Mutating a nanobody against HapK

The target is the REDY-like protein HapK from Mycobacteriaceae.

Target sequence: MPISAVNTFRLRSGVTAEQFERFSADLDRPTCLAFDVVLGFEVYLVDGADGASEATGDVTGASADVVEIMTVSSWPEWERVRDSSPELKPVVQRFDELVEPGSVATLLTRKTTLPQEI

Starting nanobody, numbered sequentially like the target: QVQLVESGGGSVQAGGSLRLSCAASGSIRPSLRMAWFRQAPGKGREGVAVIGLDEKYLDAVKGRFTISQDNAKNTLYLQMNSLKPEDTAMYYCAAVNTGLIGTQSLEEGYYNYWGQGTQVTVSS

Structure prediction before any mutation:
Amino acid sequence: MPISAVNTFRLRSGVTAEQFERFSADLDRPTCLAFDVVLGFEVYLVDGADGASEATGDVTGASADVVEIMTVSSWPEWERVRDSSPELKPVVQRFDELVEPGSVATLLTRKTTLPQEI
Amino acid sequence: QVQLVESGGGSVQAGGSLRLSCAASGSIRPSLRMAWFRQAPGKGREGVAVIGLDEKYLDAVKGRFTISQDNAKNTLYLQMNSLKPEDTAMYYCAAVNTGLIGTQSLEEGYYNYWGQGTQVTVSS
């Protein structure tokens, strides 16, 4: 059963959206998408929130600068790959340089499958 | 939620060894990243070791301390050899659910869950 992980976080003070987008395009997405378990990886820059309260201004209830959605064929297999693949070392290092500590939140989701009833 | 319980602290003379353990329970799916921190009296809490893709250590403990993990028991270890009086501190286990990409940071702010600590005292 495919899992879509919805990941939100803030960028560190002084880090621009362009710096993160460059990391995403040149390193993060290409590296992650090369694994067979990764079916998709979409990254969105947050331009603001409409109608949301300050207490609930994002997907996870905290302010966010980036939303990532990674779809994997198996979450346990992704966890194994993530924790054992040396190709991900520069991704982890750069992510830690750009992202505000303690701001990362993740929802593990599954796509709805029930068809519309007549 | 995640509960962390440290054990293995105690008193030892300089040059001695101790092995700390941290048992994790609760919502600990394989995505949990764990680390060791310490706090000496009157000082801030500092990262000691984290295990992920690599092992990362505080410079002051490199070569003397070894972090390891038993995934089957959800237990984190810190083997502390050649202990010095300056290693005297309360040692804390810390954890975070990492989501997509795990952290290898020794920054305190990355970690959401904390144990109550175990005291290590090294006498000269």
């Amino acid at each position: 059963m495919p899992i879509s992980a919805v990941n939100t976080f803030r960028l560190r003070s002084g880090v621009t959206a362009e710096q993160f987008e460059r990391f995403s395009a040149d390193l993060d997405r290409p590296t992650c998408l090369a694994f067979d378990v990764v079916l998709g990886f979409e990254v969105y820059l947050v331009d603001g929130a409409d109608g949301a309260s300050e207490a609930t201004g994002d997907v996870t209830g905290a302010s966010a600068d980036v939303v990532e959605i990674m779809t994997v064929s198996s979450w346990p297999e992704w966890e194994r790959v993530r924790d054992s693949s040396p190709e991900l070392k520069p991704v982890v290092q750069r992510f830690d340089e750009l992202v505000e500590p303690g701001s990362v939140a993740t929802l593990l989701t599954r796509k709805t499958t029930l068809p519309q009833e007549i | 939620q995640v509960q962390l319980v440290e054990s293995g602290g105690g008193s030892v003379q300089a040059g001695g060894s101790l092995r700390l353990s941290c048992a994790a329970s609760g919502s600990i799916r394989p995505s949990l990243r764990m680390a060791w921190f310490r706090q000496a009296p009157g000082k801030g809490r500092e990262g000691v070791a984290v295990i992920g893709l690599d092992e990362k250590y505080l410079d002051a403990v490199k070569g003397r301390f070894t972090i390891s993990q038993d995934n089957a028991k959800n237990t984190l270890y810190l083997q502390m050899n050649s202990l010095k009086p300056e290693d005297t501190a309360m040692y804390y286990c810390a954890a975070v659910n990492t989501g997509l990409i795990g952290t290898q940071s020794l920054e305190e702010g990355y970690y959401n869950y904390w144990g109550q600590g175990t005291q290590v005292t090294v006498s000269s």

All structures and binding effects here are computed rather than measured, and may be mistaken.

1. Problem: Nanobody G52, in CDR2, only grazes the target's D83. Would G52K bind better or worse than its parent, the starting design? Solution: Worse, by prediction, so the parent stays. The model cannot place this candidate reliably. A spot occupied by glycine may lack room for lysine, even with an attractive negative charge nearby.

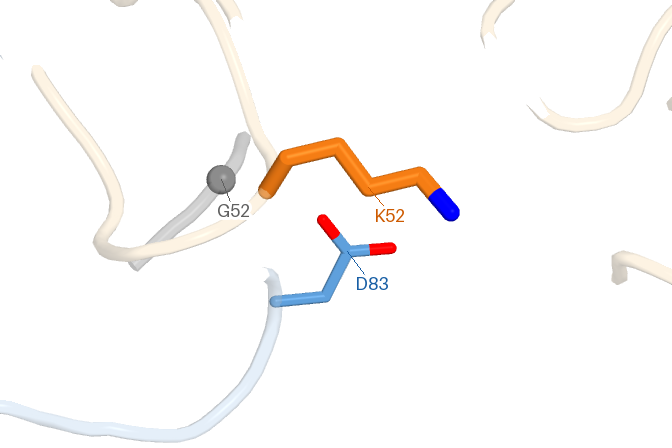
G52K beside target D83, with the old side chain gray, the new one orange and target residues blue. The close-ups each come from a single predicted structure, whose polar contacts are dashed; the description keeps to bonds found in a majority of the models.

2. Problem: In CDR3, T98 hydrogen-bonds to the target's R82, S105 brushes its D96, and E107 forms a salt bridge with its R12. What does T98D/S105F/E107D do to affinity? Solution: It sharply reduces predicted affinity and is discarded. No dependable pose emerges. The shorter aspartate at 107 might struggle to reach R12, but any of the mutations could be responsible.

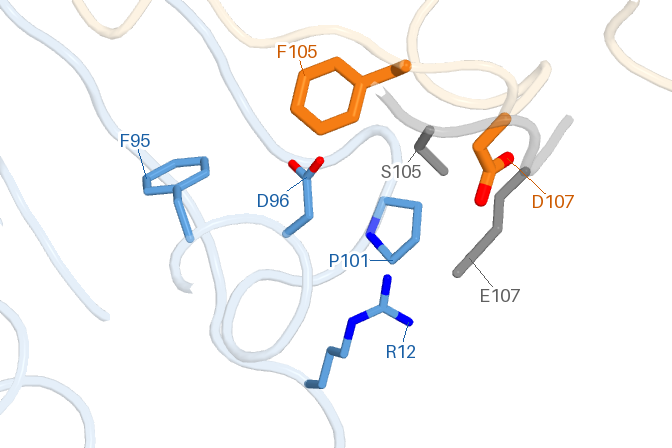
E107D and S105F with target R12, F95, D96 and P101.

3. Problem: Nanobody D54 packs against the target's K89 and pairs with its charge, while T103 hydrogen-bonds to target D96. Does D54Y/T103K bind less or more avidly than the parent? Solution: Far less avidly, the model says, so the parent stands. The binding geometry is uncertain. Tyrosine cannot keep the salt bridge, and lysine may be too long for threonine's place, but these effects cannot be separated.

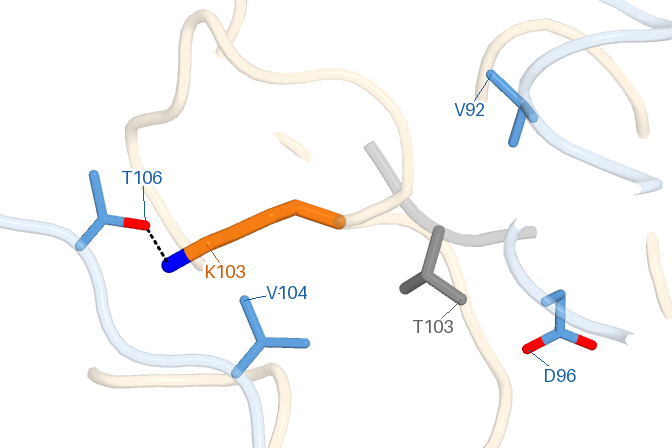
T103K with target V92, D96, V104 and T106.

4. Problem: S31, in CDR1, makes a backbone hydrogen bond to the target's E79. If we make S31E, do we lose affinity? Solution: Yes, predicted affinity falls steeply, and serine stays. There is no trustworthy pose to inspect, but the new negative charge plausibly repels the target's E79 and D83.

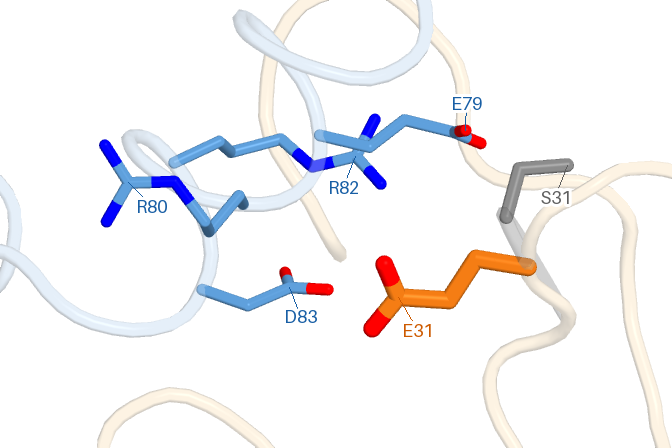
S31E with target E79, R80, R82 and D83.

5. Problem: In CDR3, I101 rests against target V91 and V92. Y110 packs against target P101 and hydrogen-bonds to the backbone of D96 and V99. Would I101Y/Y110W bind better or worse than the parent? Solution: Far better in the prediction, and it becomes the parent. Y101 hydrogen-bonds to target D28 and E68 and packs against both, plus V91 and F95. W110 trades hydrogen bonds for packing against target F95, D96, V99 and P101. Tyrosine seems to suit a site with both greasy and acidic walls, though the mutations share the credit. The gain comes despite nanobody S31 and G109 losing backbone hydrogen bonds, and L100 losing contact with target E68.

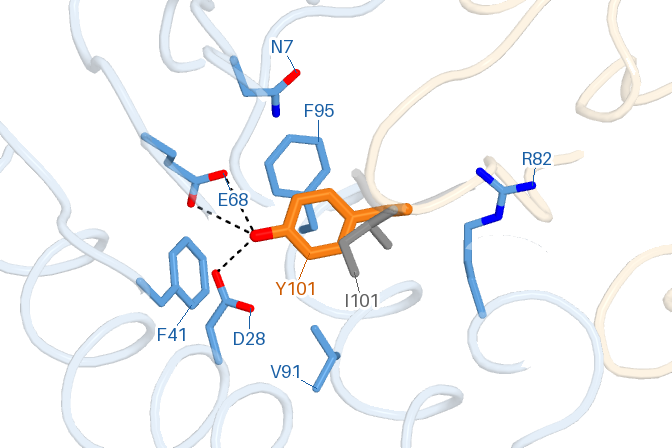
I101Y with target D28, E68, V91 and F95.

6. Problem: Nanobody L53 lies across target D83, S84, S85, L88 and K89, while G109 skims target P101 and G102. What does L53V/G109L do to affinity? Solution: It greatly reduces computed affinity, so neither mutation is kept. V53 reaches only K89, and L109 packs against P101. Valine is probably too short to cover leucine's patch, although replacing the flexible glycine may also hurt.

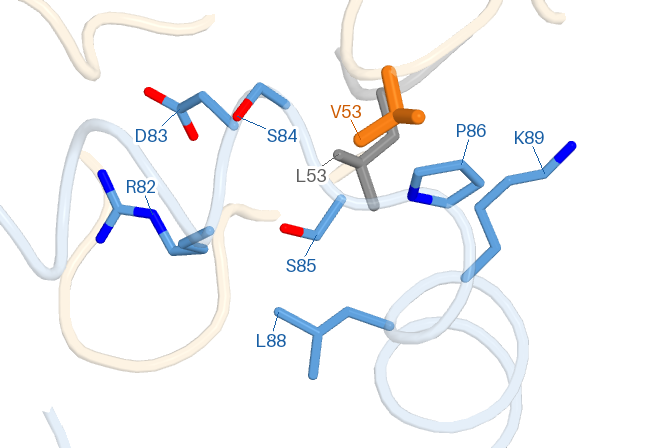
L53V with target D83, S84, S85, L88 and K89.

7. Problem: L100, in CDR3, packs against target N7, M70 and W75 and makes a backbone hydrogen bond to W78. Does L100I bind less or more avidly? Solution: About equally avidly, by prediction, so the parent is unchanged. Isoleucine swaps W75 for target A5 and keeps the other contacts, while nanobody G109 regains its backbone bond to target G102. The pocket seems to accept either shape.

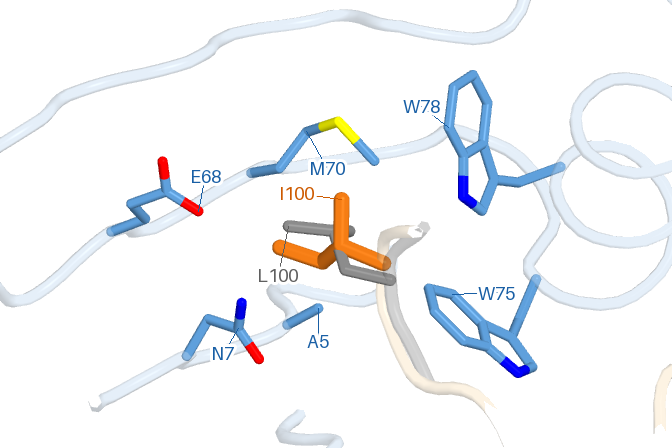
L100I with target A5, N7, M70, W75 and W78.

8. Problem: In the current parent, nanobody T98 makes only glancing contact with target R82. If we make T98L, do we lose affinity? Solution: No, predicted affinity rises, and this candidate becomes the parent. L98 packs against R82, probably because arginine's long side chain offers a nonpolar surface as well as a charge. Nanobody R33 loses its salt bridge to target D83, apparently an affordable cost.

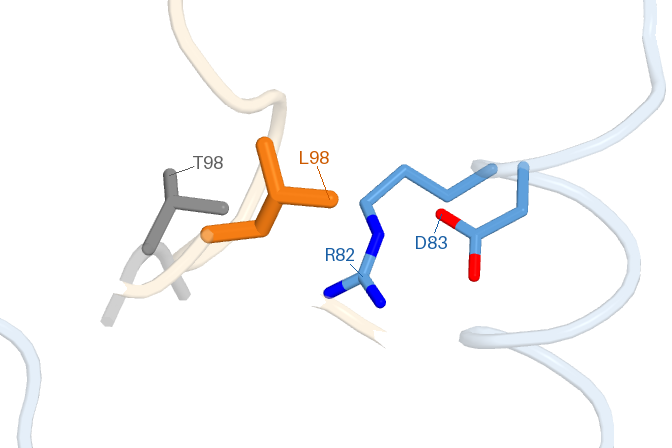
T98L with target R82 and D83.

9. Problem: Nanobody I28 and N97 have no consistent contact with the target, while L100 occupies the pocket by target N7, M70, W75 and W78. Would I28T/N97R/L100I bind better or worse? Solution: Neither; it is predicted to bind about the same, and the parent stays. T28 and R97 find no lasting partners. I100 packs against target A5, N7, M70 and W78 and keeps the backbone bond, consistent with its neutral showing alone.

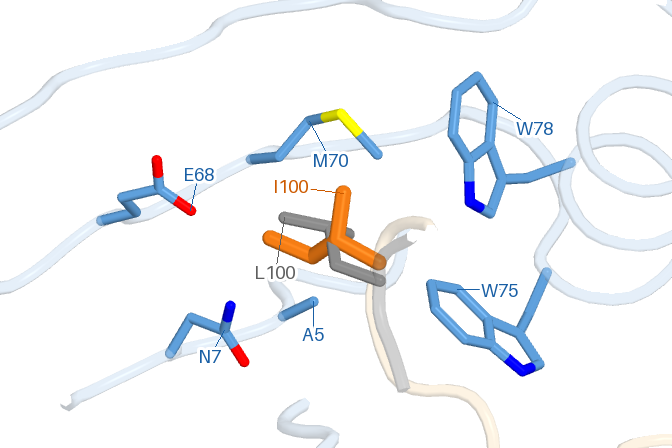
L100I with target A5, N7, M70 and W78.

10. Problem: Nanobody L32, like N97, makes no stable target contact, and L100 still sits against target N7, M70 and W75. What does L32I/N97I/L100I do to affinity? Solution: It raises predicted affinity, and all three mutations carry forward. I32 and I97 still lack steady contacts, and I100 behaves as it did alone. Elsewhere, nanobody S31 gains a hydrogen bond to target R82, and G109 recovers its backbone bond to target G102. Since L100I alone was neutral, I32 or I97 may help shape the loops, but their contacts do not explain the gain.

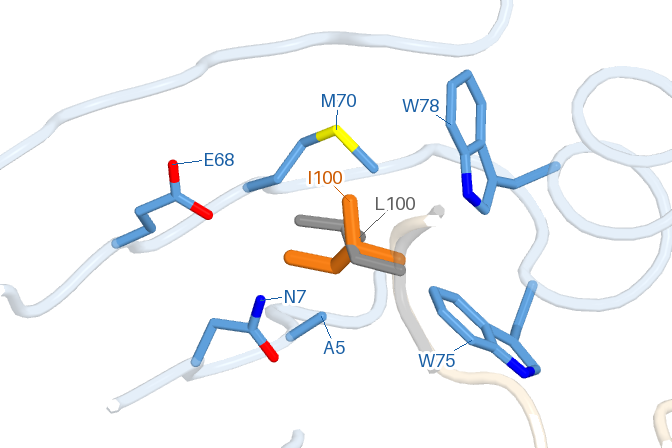
L100I with target A5, N7, M70, W75 and W78.

11. Problem: Nanobody L53 covers target D83, S84, S85, L88 and K89, and L98 leans on target R82. Does L53Y/L98W bind less or more avidly? Solution: Much less avidly in the model, so both leucines stay. Y53 gives up D83 and S84, reaching target V92 and hydrogen-bonding to the backbone of R82. W98 hardly meets R82. One or both rings may be too bulky to settle where leucine does.

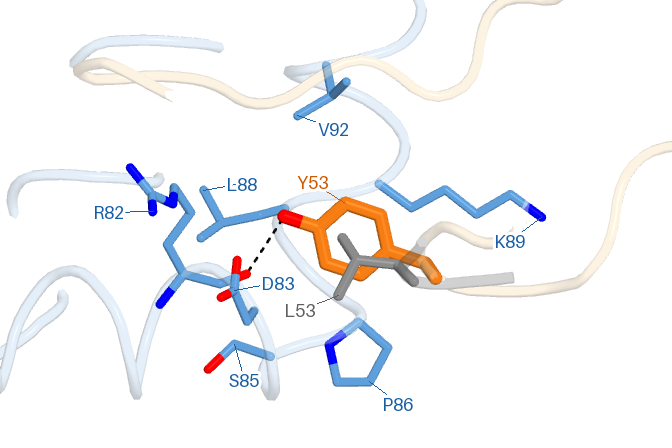
L53Y with target R82, S85, L88, K89 and V92.

12. Problem: Nanobody P30 just brushes target E79, while I28 and I97 have no regular target partners. If we make I28T/P30S/I97V, do we lose affinity? Solution: No, predicted affinity holds about level, and the parent is retained. S30 hydrogen-bonds to target W75, while T28 and V97 remain unengaged. Nanobody S31 gains a backbone bond to target E79 but loses its bond to R82, so the changes may cancel.

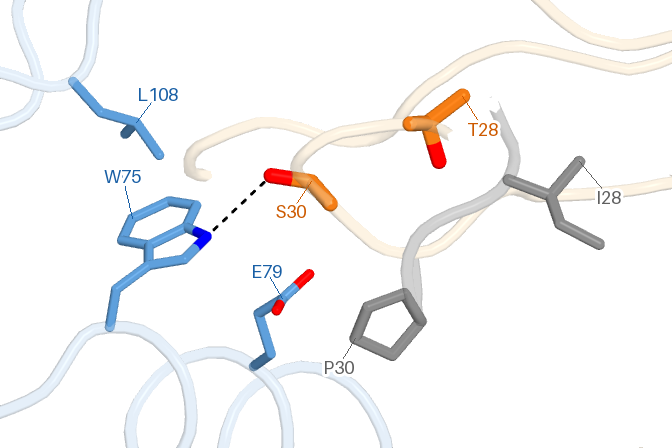
P30S and I28T with target W75 and E79, the old binder overlaid on the new pose.

13. Problem: Nanobody S31 hydrogen-bonds to target E79 and R82, and T103 to target D96. W110 packs against target F95, D96, V99 and P101. Would S31N/T103I/W110Y bind better or worse? Solution: Worse, by prediction, so it is set aside. N31 keeps only E79, and I103 trades its hydrogen bond for packing on F95. Y110 hydrogen-bonds to D96 but loses F95 and V99. Nanobody Q104 also loses its bond to D96, E107 approaches that like-charged residue, and L53 and D54 shed some packing. Disruption around target D96 is a plausible contributor.

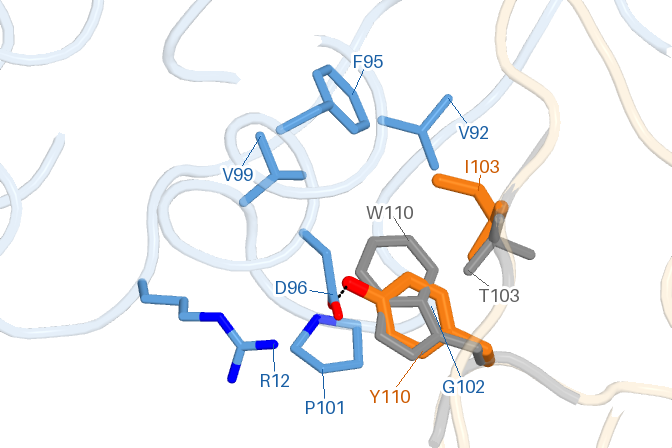
W110Y and T103I with target F95, D96, V99 and P101.

14. Problem: Nanobody Y101 hydrogen-bonds to target D28 and E68. Nanobody G102 grazes target R82 and V92, and G109 bonds backbone to backbone with the target's own G102. What does Y101W/G102E/G109Q do to affinity? Solution: It cuts predicted affinity heavily, and the parent stands. W101 packs against target C32, W78, L88, V91, V92 and F95 but bonds to neither acid. E102 only skims V92, Q109 exchanges the backbone bond for packing on target P101, and nanobody W110 loses F95. Extra nonpolar contact seemingly cannot offset the lost hydrogen bonds, the replaced glycines, or both.

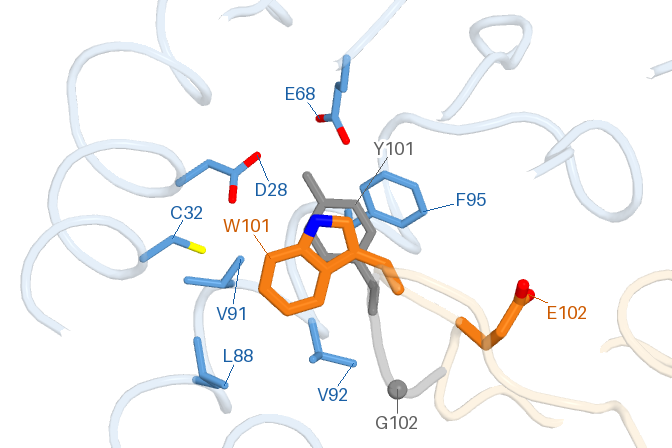
Y101W and G102E with target D28, E68, V91, V92 and F95.

15. Problem: Nanobody L53 spans its patch from target D83 to K89, Y101 engages target D28, E68, V91 and F95, and E107 pairs with target R12. Does L53Q/Y101R/E107Q bind less or more avidly? Solution: It is expected to bind far less avidly and is dropped. R101 forms salt bridges with both acids and keeps F95, but loses V91. Q53 hydrogen-bonds to the S85 backbone but leaves L88, and Q107 holds R12 by only a hydrogen bond. Nanobody D54 loses its packing on K89, and Q104 its bond to D96. The new salt bridges may not repay the cost of stripping water from their charges, though the other mutations could explain the drop.

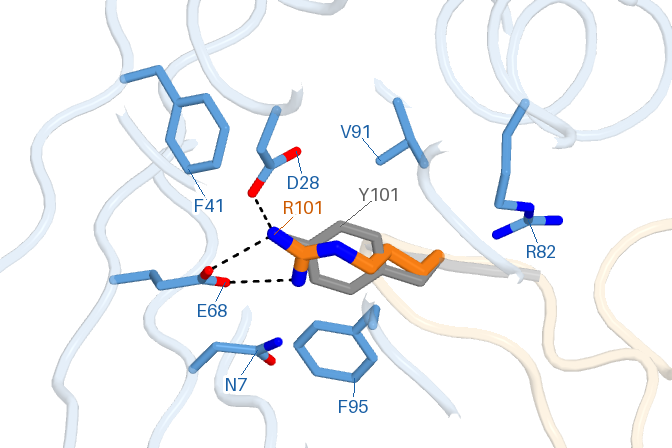
Y101R with target D28, E68, V91 and F95.

16. Problem: Nanobody I100 packs against target A5, N7 and M70, with a backbone hydrogen bond to W78. If we make I100T, do we lose affinity? Solution: No, predicted affinity is essentially kept, and the parent stays. T100 retains M70 and the W78 bond, and its hydroxyl can hydrogen-bond to N7. That may offset the reduced packing and the loss of nanobody G109's backbone bond.

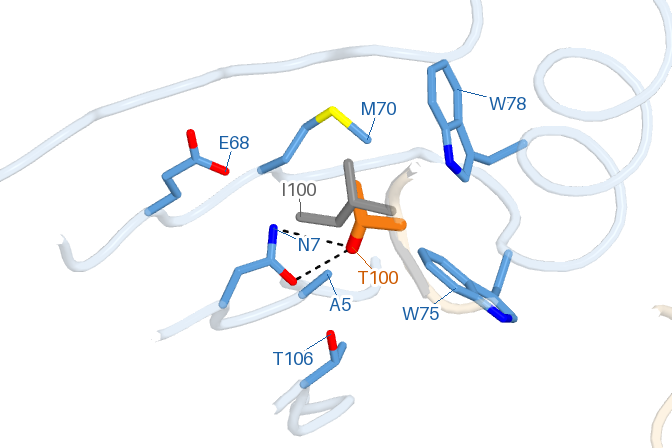
I100T with target A5, N7, M70 and W78.

The best design is candidate 10, carrying L32I/N97I/T98L/L100I/I101Y/Y110W. It is predicted to bind far better than the starting nanobody, with a confidently modelled interface.

Final sequence: QVQLVESGGGSVQAGGSLRLSCAASGSIRPSIRMAWFRQAPGKGREGVAVIGLDEKYLDAVKGRFTISQDNAKNTLYLQMNSLKPEDTAMYYCAAVILGIYGTQSLEEGWYNYWGQGTQVTVSS

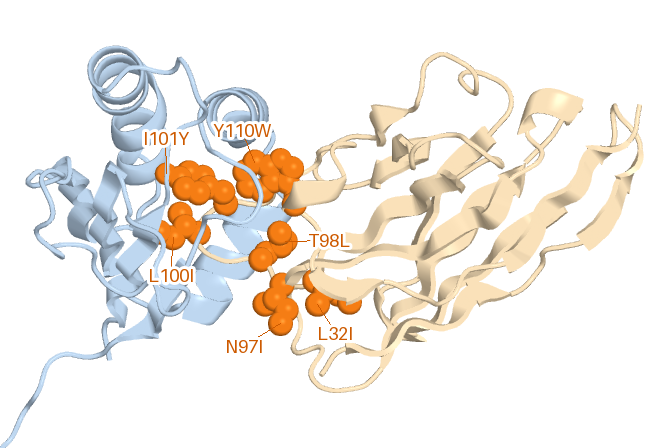
The final complex, with the target pale blue, the nanobody pale orange and side chains that differ from the start as orange spheres.

What does HapK want from a binder? The predictions favor an interface carried mainly by CDR3. Tyrosine at 101 reaches the target's D28 and E68 while packing against V91 and F95, and tryptophan at 110 covers target F95, D96, V99 and P101; these arrived together. Leucine at 98 suits target R82. Position 100 accepts leucine, isoleucine or threonine, each keeping the backbone bond to target W78. Isoleucines at 32 and 97 may help indirectly.

Around that core, the predictions favor keeping nanobody L53 across its patch, D54 beside target K89, S31 between target E79 and R82, T103 and Q104 bonded to target D96, and E107 paired with target R12. They disfavor lysine at 52 and glutamate at 31. Candidates that replace L53, Y101 or the glycines at 102 and 109 also fare much worse in the model, although each carries several mutations, so the individual costs remain uncertain.